Biochemist: The target is a hemerythrin-like domain-containing protein from Betaproteobacteria: MSALTWNEALAVDQPHIDATHREFVQLLGGVEAALESALEGDTATLGRALDDFITHSEAHFAQEDAWMLRVGFGAGHCHGTEHAQVLELMHEVRRRLQAQGDVQVVRQLVPALAQWFPIHAGSLDAGLAEAMRARGFDPDTGQMLKPPEAD

The starting nanobody, numbered sequentially, is: QVQLQESGGGLVQAGGSLRLSCAASGRITIFTPFGWFRQAPGKEREFVAAITLNPPSIKYVDSVKGRFTISRDNSKNTVYLEMNSLKPEDTAVYYCGADPVPTENLADPNTYNYWGQGTQVTVSS

This is the structural model for those sequences.
Amino acid sequence: MSALTWNEALAVDQPHIDATHREFVQLLGGVEAALESALEGDTATLGRALDDFITHSEAHFAQEDAWMLRVGFGAGHCHGTEHAQVLELMHEVRRRLQAQGDVQVVRQLVPALAQWFPIHAGSLDAGLAEAMRARGFDPDTGQMLKPPEAD
Amino acid sequence: QVQLQESGGGLVQAGGSLRLSCAASGRITIFTPFGWFRQAPGKEREFVAAITLNPPSIKYVDSVKGRFTISRDNSKNTVYLEMNSLKPEDTAVYYCGADPVPTENLADPNTYNYWGQGTQVTVSS
């Protein structure tokens, strides 16, 4: 049915990350749902769903990348590299939809991200969540009880 | 956006082995599918093998299953085709194809937008 649905195995037990991840799953499902009407000729609904998903993903990944730096991960960490690769894919898919009406590349995006996301979340985002807990980092205030060592 | 260069072709006796390489550069990601195709004189380009990393998948045309192995070395952005038990009917120019967007139609050459110039494989009897 849906390529990706929320379940508690996806949780990394950090409330801000988990809330954003629920939204990611919901918005990917929105793109998937809009594919039916786009295959019947209504690509405007798909374009809006894809734009919403991309905009959310840009903010989502930027926030995690910033938290990675705050808790002591390096700027070249593979977590940020994966984010950049996913955004590159999303932007290319949007470009082909906008320029050529290519619904099929959007259809291929859904299973690719549905397979990628649980592995990414369960490894790299879980590692971020664990580091945030270990440092006592509070995303609401920006305060951290145990900052990483200076250079 | 994607540049591909094949190498490793040559002349080999039937039953022999060759290893083809496809060096890739440009916008290559974990989502980029790679395919090996071949074209004999007077024939259309035919699917040989394909590999994707996300979702992970490997596909072969039936005539090469058990004899050919496709693999990918992400540290070198290089895709390989190890060809064993070669037969004269494997003689062709071998092409590497790629696209920055995943596809379910790995065997369809029209879904790959980037191609190398090809490498000749000749299998003598």

How does it sit?

Structural biologist: Against a helical face. Binder Phe31 nestles among target Val86, Leu89, Ala112, Leu113 and Trp116, with Val101 against target Leu89, Val93, Arg96 and Val105. Binder Arg27 and Asp99 form salt bridges to target Glu88 and Arg96, respectively. All structures, and all verdicts on binding, are computed rather than measured.

Biochemist: After swapping the binder's threonine 29 to serine, asparagine 54 to serine, proline 100 to leucine and threonine 103 to glutamine, does it bind more or less avidly?

Structural biologist: More avidly, the prediction says, so this variant becomes the reference. Asn54 leaned on target Trp116; the shorter Ser54 hydrogen-bonds to the target's Ala112 backbone. Leu100 reaches target Glu92, Ser29 keeps target Gln85, and Gln103 stays peripheral. The new contacts may outweigh those lost at binder Ile30 and Pro102, but no swap is isolated.

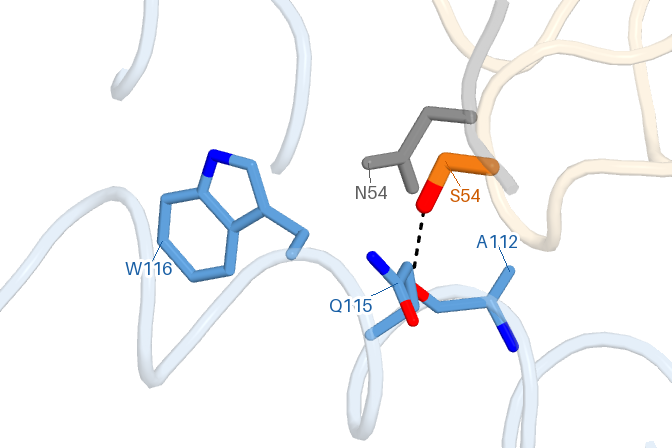
Asparagine 54 to serine near target Ala112, Gln115 and Trp116, with the old side chain gray, the new orange and target residues blue. In every panel, a dashed line is a polar contact in that particular model; some don't hold up in repeat predictions, and the text doesn't count them.

Biochemist: Would threonine 32 to isoleucine, phenylalanine 34 to tyrosine and proline 56 to glutamine help or hurt?

Structural biologist: Help, by prediction, and all are carried forward. Positions 32 and 34 stay off the target. Pro56 rested against target Gln115; now the backbones of Gln56 and Leu53 hydrogen-bond to it. Removing proline frees a backbone NH, which may contribute.

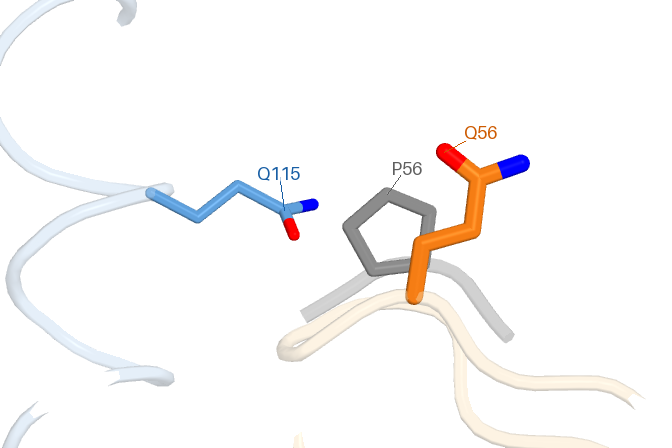
Proline 56 to glutamine, with target Gln115.

Biochemist: True or false: serine 29 to asparagine, leucine 53 to proline and glutamate 104 to arginine would boost affinity.

Structural biologist: False; predicted affinity falls sharply. The variant cannot be placed reliably, so explanations are guesses. Binder Glu104 paired with target Arg107, which could repel an arginine, and proline might disturb position 53's bond to target Gln115.

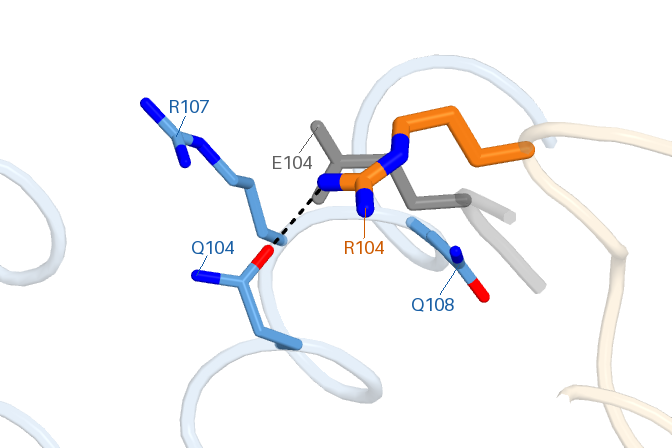
Glutamate 104 to arginine, with target Gln104, Arg107 and Gln108.

Biochemist: Would isoleucine 28 to threonine, threonine 52 to valine and asparagine 113 to aspartate make the binder better?

Structural biologist: Probably, yes; it models better and becomes the reference. Binder Asn113 only grazed target Arg96, whereas the negatively charged Asp113 forms a salt bridge, a plausible source of the gain. Thr28 gives up a backbone bond to target Gln85, and position 52 stays out of contact.

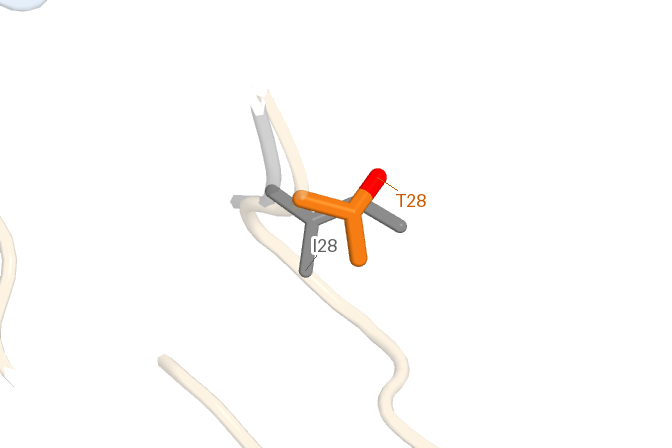
Isoleucine 28 to threonine, with no target residue close enough to draw.

Biochemist: What is the net effect of proline 55 to glycine, aspartate 99 to asparagine and proline 102 to alanine?

Structural biologist: A large predicted loss. Gly55 abandons target Pro111 and Ala112, and neutral Asn99 loses the bridge to target Arg96. Ala102 meets target Gln108, but the binder shifts, breaking the hydrogen bonds from Leu53 and Ser54. Removing prolines may also loosen the loops.

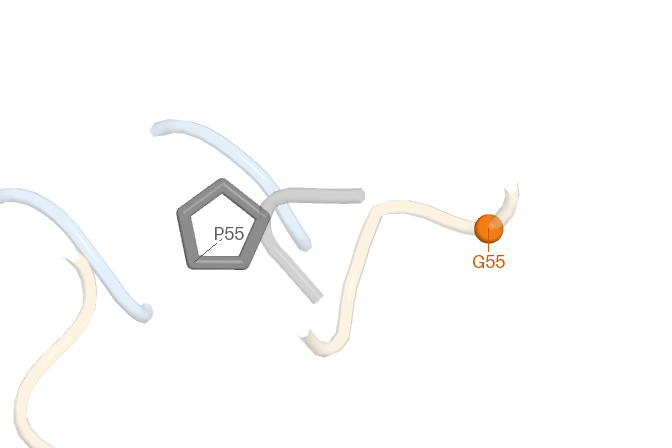
Proline 55 to glycine, with the old binder laid onto the new pose and no target residue close enough to draw.

Biochemist: What do serine 54 to alanine, leucine 100 to isoleucine and valine 101 to leucine do to binding?

Structural biologist: They weaken it greatly in the model. Ala54 lacks the hydroxyl and loses the bond to target Ala112. Ile100 adds target Arg96, but Leu101 trades valine's broad contact for target Leu89 and Leu109, suggesting that shape matters as well as hydrophobicity.

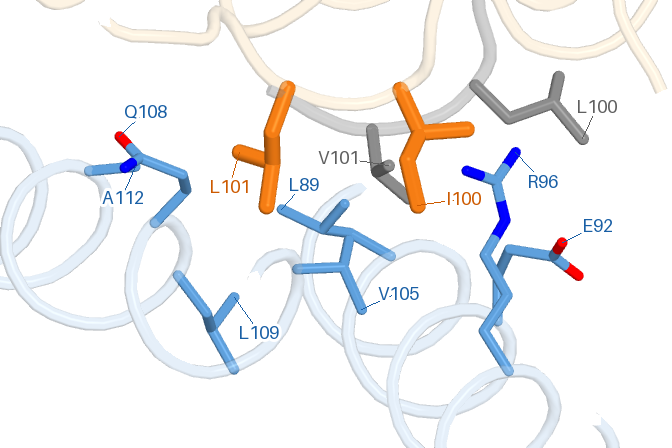
Valine 101 to leucine and leucine 100 to isoleucine, near target Leu89, Glu92, Arg96 and Leu109.

Biochemist: After arginine 27 to valine, phenylalanine 31 to threonine, serine 54 to arginine and aspartate 99 to glutamate, is binding more or less avid?

Structural biologist: Far less avid, the prediction suggests, and the binder moves. Of phenylalanine's hydrophobic pocket, little Thr31 retains only target Trp116. Arg54 exchanges the hydrogen bond for contact with target Trp116 and Ile119, and Glu99 misses target Arg96 despite its charge. Val27's closer contact with the target evidently cannot compensate.

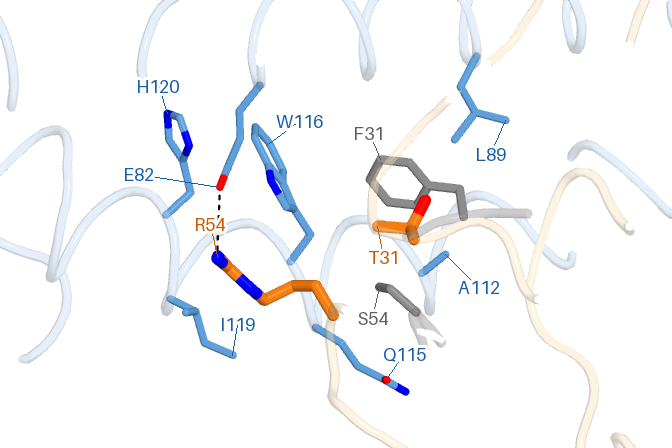
Phenylalanine 31 to threonine and serine 54 to arginine, near target Leu89, Ala112, Trp116 and Ile119.

Biochemist: Would arginine 27 to tryptophan, phenylalanine 31 to asparagine, aspartate 99 to tyrosine and aspartate 113 to serine help or hurt?

Structural biologist: Hurt badly, by prediction, with no trustworthy placement. Presumably polar asparagine suits the hydrophobic pocket poorly, and both acids that held target Arg96 are gone.

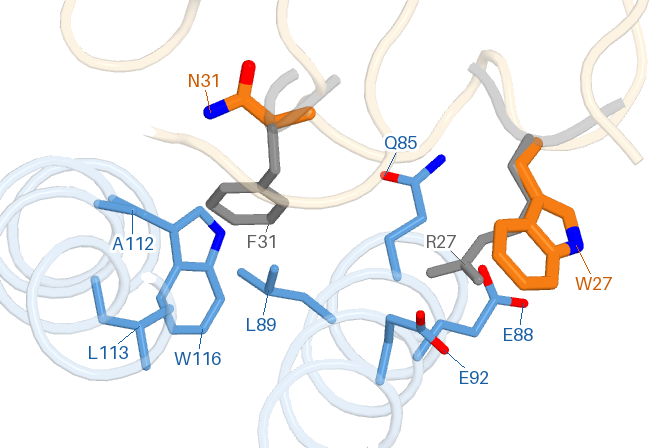
Arginine 27 to tryptophan and phenylalanine 31 to asparagine, laid onto the reference pose near target Glu88, Leu89 and Trp116.

Biochemist: True or false: phenylalanine 31 to leucine, leucine 100 to arginine and valine 101 to proline would raise affinity.

Structural biologist: False; computed affinity drops steeply, and the binder's position is uncertain. Leucine may underfill the ring's pocket, while arginine and proline could disrupt the neighboring contacts with target Glu92 and Leu89.

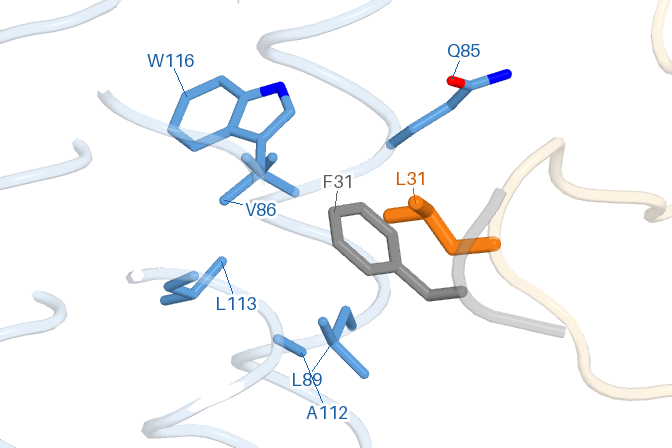
Phenylalanine 31 to leucine, laid onto the reference pose near target Val86, Leu89, Leu113 and Trp116.

Biochemist: Would serine 29 to threonine, isoleucine 30 to leucine, leucine 53 to proline and glutamate 104 to aspartate improve the binder?

Structural biologist: Probably not; it models far worse. Thr29 adds target Glu88, the Leu30 backbone bonds to target Gln85, and Asp104 keeps target Gln108. But Pro53 loses target Gln115 and Ser54 loses target Ala112, so proline may distort CDR2.

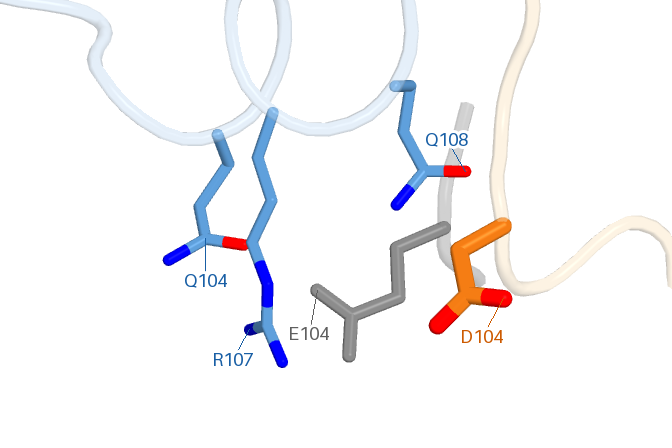
Glutamate 104 to aspartate, with target Gln104, Arg107 and Gln108.

Biochemist: What is the net effect of phenylalanine 31 to valine, serine 54 to methionine and valine 101 to histidine?

Structural biologist: A heavy predicted loss, without a dependable pose. Valine probably leaves the pocket partly empty, methionine has no hydroxyl to offer target Ala112, and histidine is bulkier and more polar than Val101.

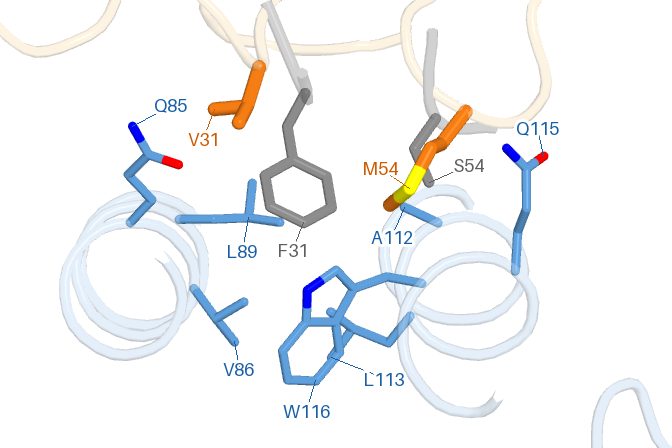
Phenylalanine 31 to valine and serine 54 to methionine, laid onto the reference pose near target Leu89, Ala112 and Trp116.

Biochemist: What do isoleucine 30 to phenylalanine, glutamine 103 to valine and alanine 107 to glycine do?

Structural biologist: They greatly weaken predicted binding. Phe30 presses against target Glu82 and Trp116, while positions 103 and 107 remain marginal or out of contact. Binder Pro55 loses target Pro111, and Val101 loses target Val93. These modest changes don't really explain the drop.

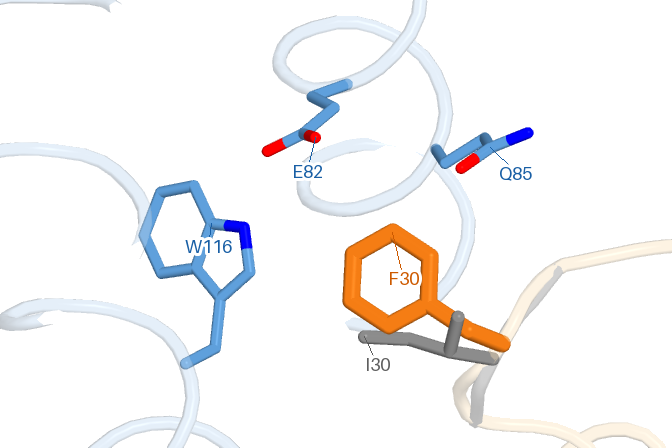
Isoleucine 30 to phenylalanine, with target Glu82, Gln85 and Trp116.

Biochemist: After aspartate 99 to glycine, leucine 100 to serine and aspartate 113 to glutamate, does it bind more or less avidly?

Structural biologist: Much less avidly, the model suggests. Glu113 preserves its bridge to target Arg96, but Gly99 cannot. Small Ser100 loses target Glu92, and Val101 slips off target Val93. One acid apparently cannot hold a loop otherwise pared down.

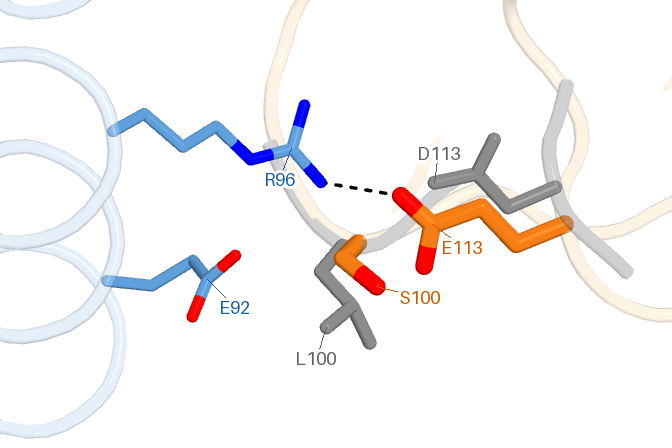
Leucine 100 to serine and aspartate 113 to glutamate, with target Glu92 and Arg96.

Biochemist: Would leucine 53 to alanine, serine 54 to glycine, glutamate 104 to proline and threonine 111 to asparagine help or hurt?

Structural biologist: Hurt considerably, by prediction. Pro104 still meets target Gln108, and binder position 111 stays clear. However, positions 53 and 54 lose their hydrogen bonds, Pro55 lets go, and Phe31 loses target Ala112. A more flexible CDR2 could be responsible.

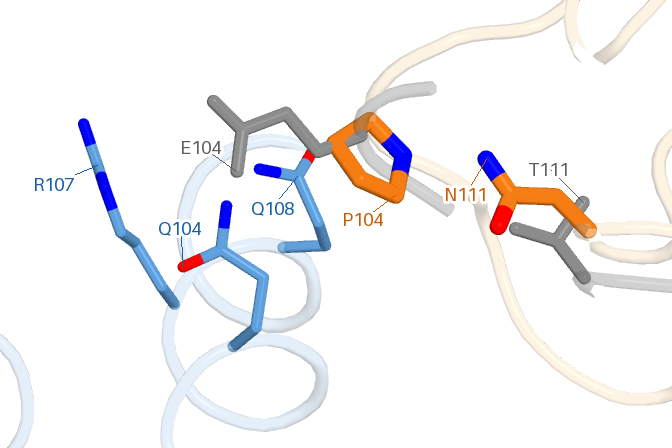
Glutamate 104 to proline and threonine 111 to asparagine, with target Gln104, Arg107 and Gln108.

Biochemist: True or false: proline 55 to histidine, aspartate 99 to glutamate and aspartate 113 to tryptophan would boost affinity.

Structural biologist: False; expected affinity plunges, and no convincing pose emerges. Histidine may fit poorly against target Pro111 and Ala112. Tryptophan removes one of target Arg96's acidic partners, and glutamate may misplace the other.

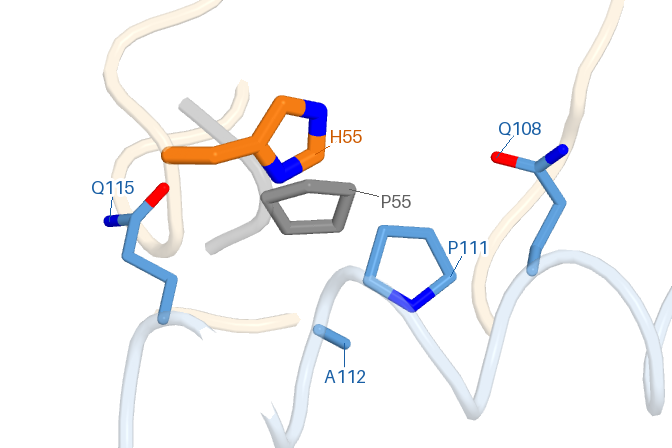
Proline 55 to histidine, laid onto the reference pose near target Gln108, Pro111, Ala112 and Gln115.

Biochemist: Would serine 29 to asparagine, leucine 53 to proline and glutamate 104 to leucine make a better binder?

Structural biologist: Probably not; the prediction is far worse. Asn29 and Leu104 retain target Gln85 and Gln108, but binder positions 53, 54 and 56 all lose their hydrogen bonds. Pro53 is again the suspect, though it never appears alone.

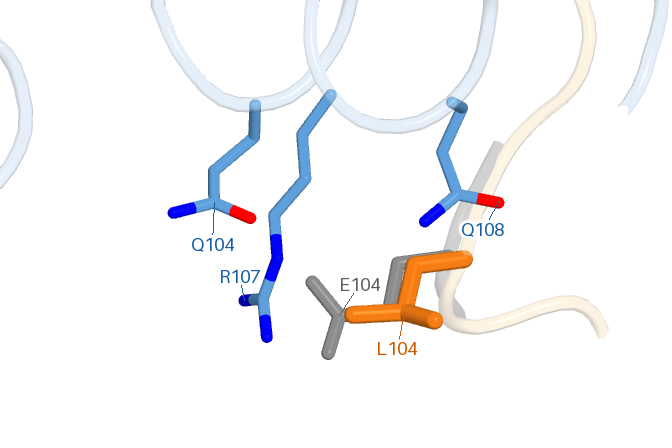
Glutamate 104 to leucine, with target Gln104, Arg107 and Gln108.

Biochemist: Which design is best overall?

Structural biologist: The fourth variant, predicted to be far better than the start, with a confidently modelled interface: QVQLQESGGGLVQAGGSLRLSCAASGRTSIFIPYGWFRQAPGKEREFVAAIVLSPQSIKYVDSVKGRFTISRDNSKNTVYLEMNSLKPEDTAVYYCGADLVPQENLADPNTYDYWGQGTQVTVSS

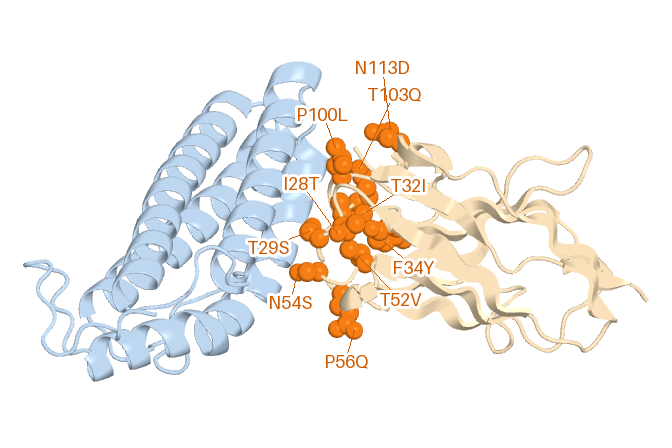
The final complex, with the target pale blue, the binder pale orange and side chains differing from the start as orange spheres.

Biochemist: So what does this target want?

Structural biologist: The predictions favor an aromatic ring at binder position 31, in the pocket between target Leu89 and Trp116, and a compact valine at 101 beside Leu100. They favor aspartates at binder positions 99 and 113 for target Arg96. In CDR2, they favor Ser54's small hydroxyl for the target's Ala112 backbone, Pro55 against target Pro111, and backbone bonds from Leu53 and Gln56 to target Gln115. With the caveat that swaps always came in groups, they argue against shrinking Phe31, putting proline at 53, or replacing Ser54, Pro55, Asp99 or Val101, even with close relatives.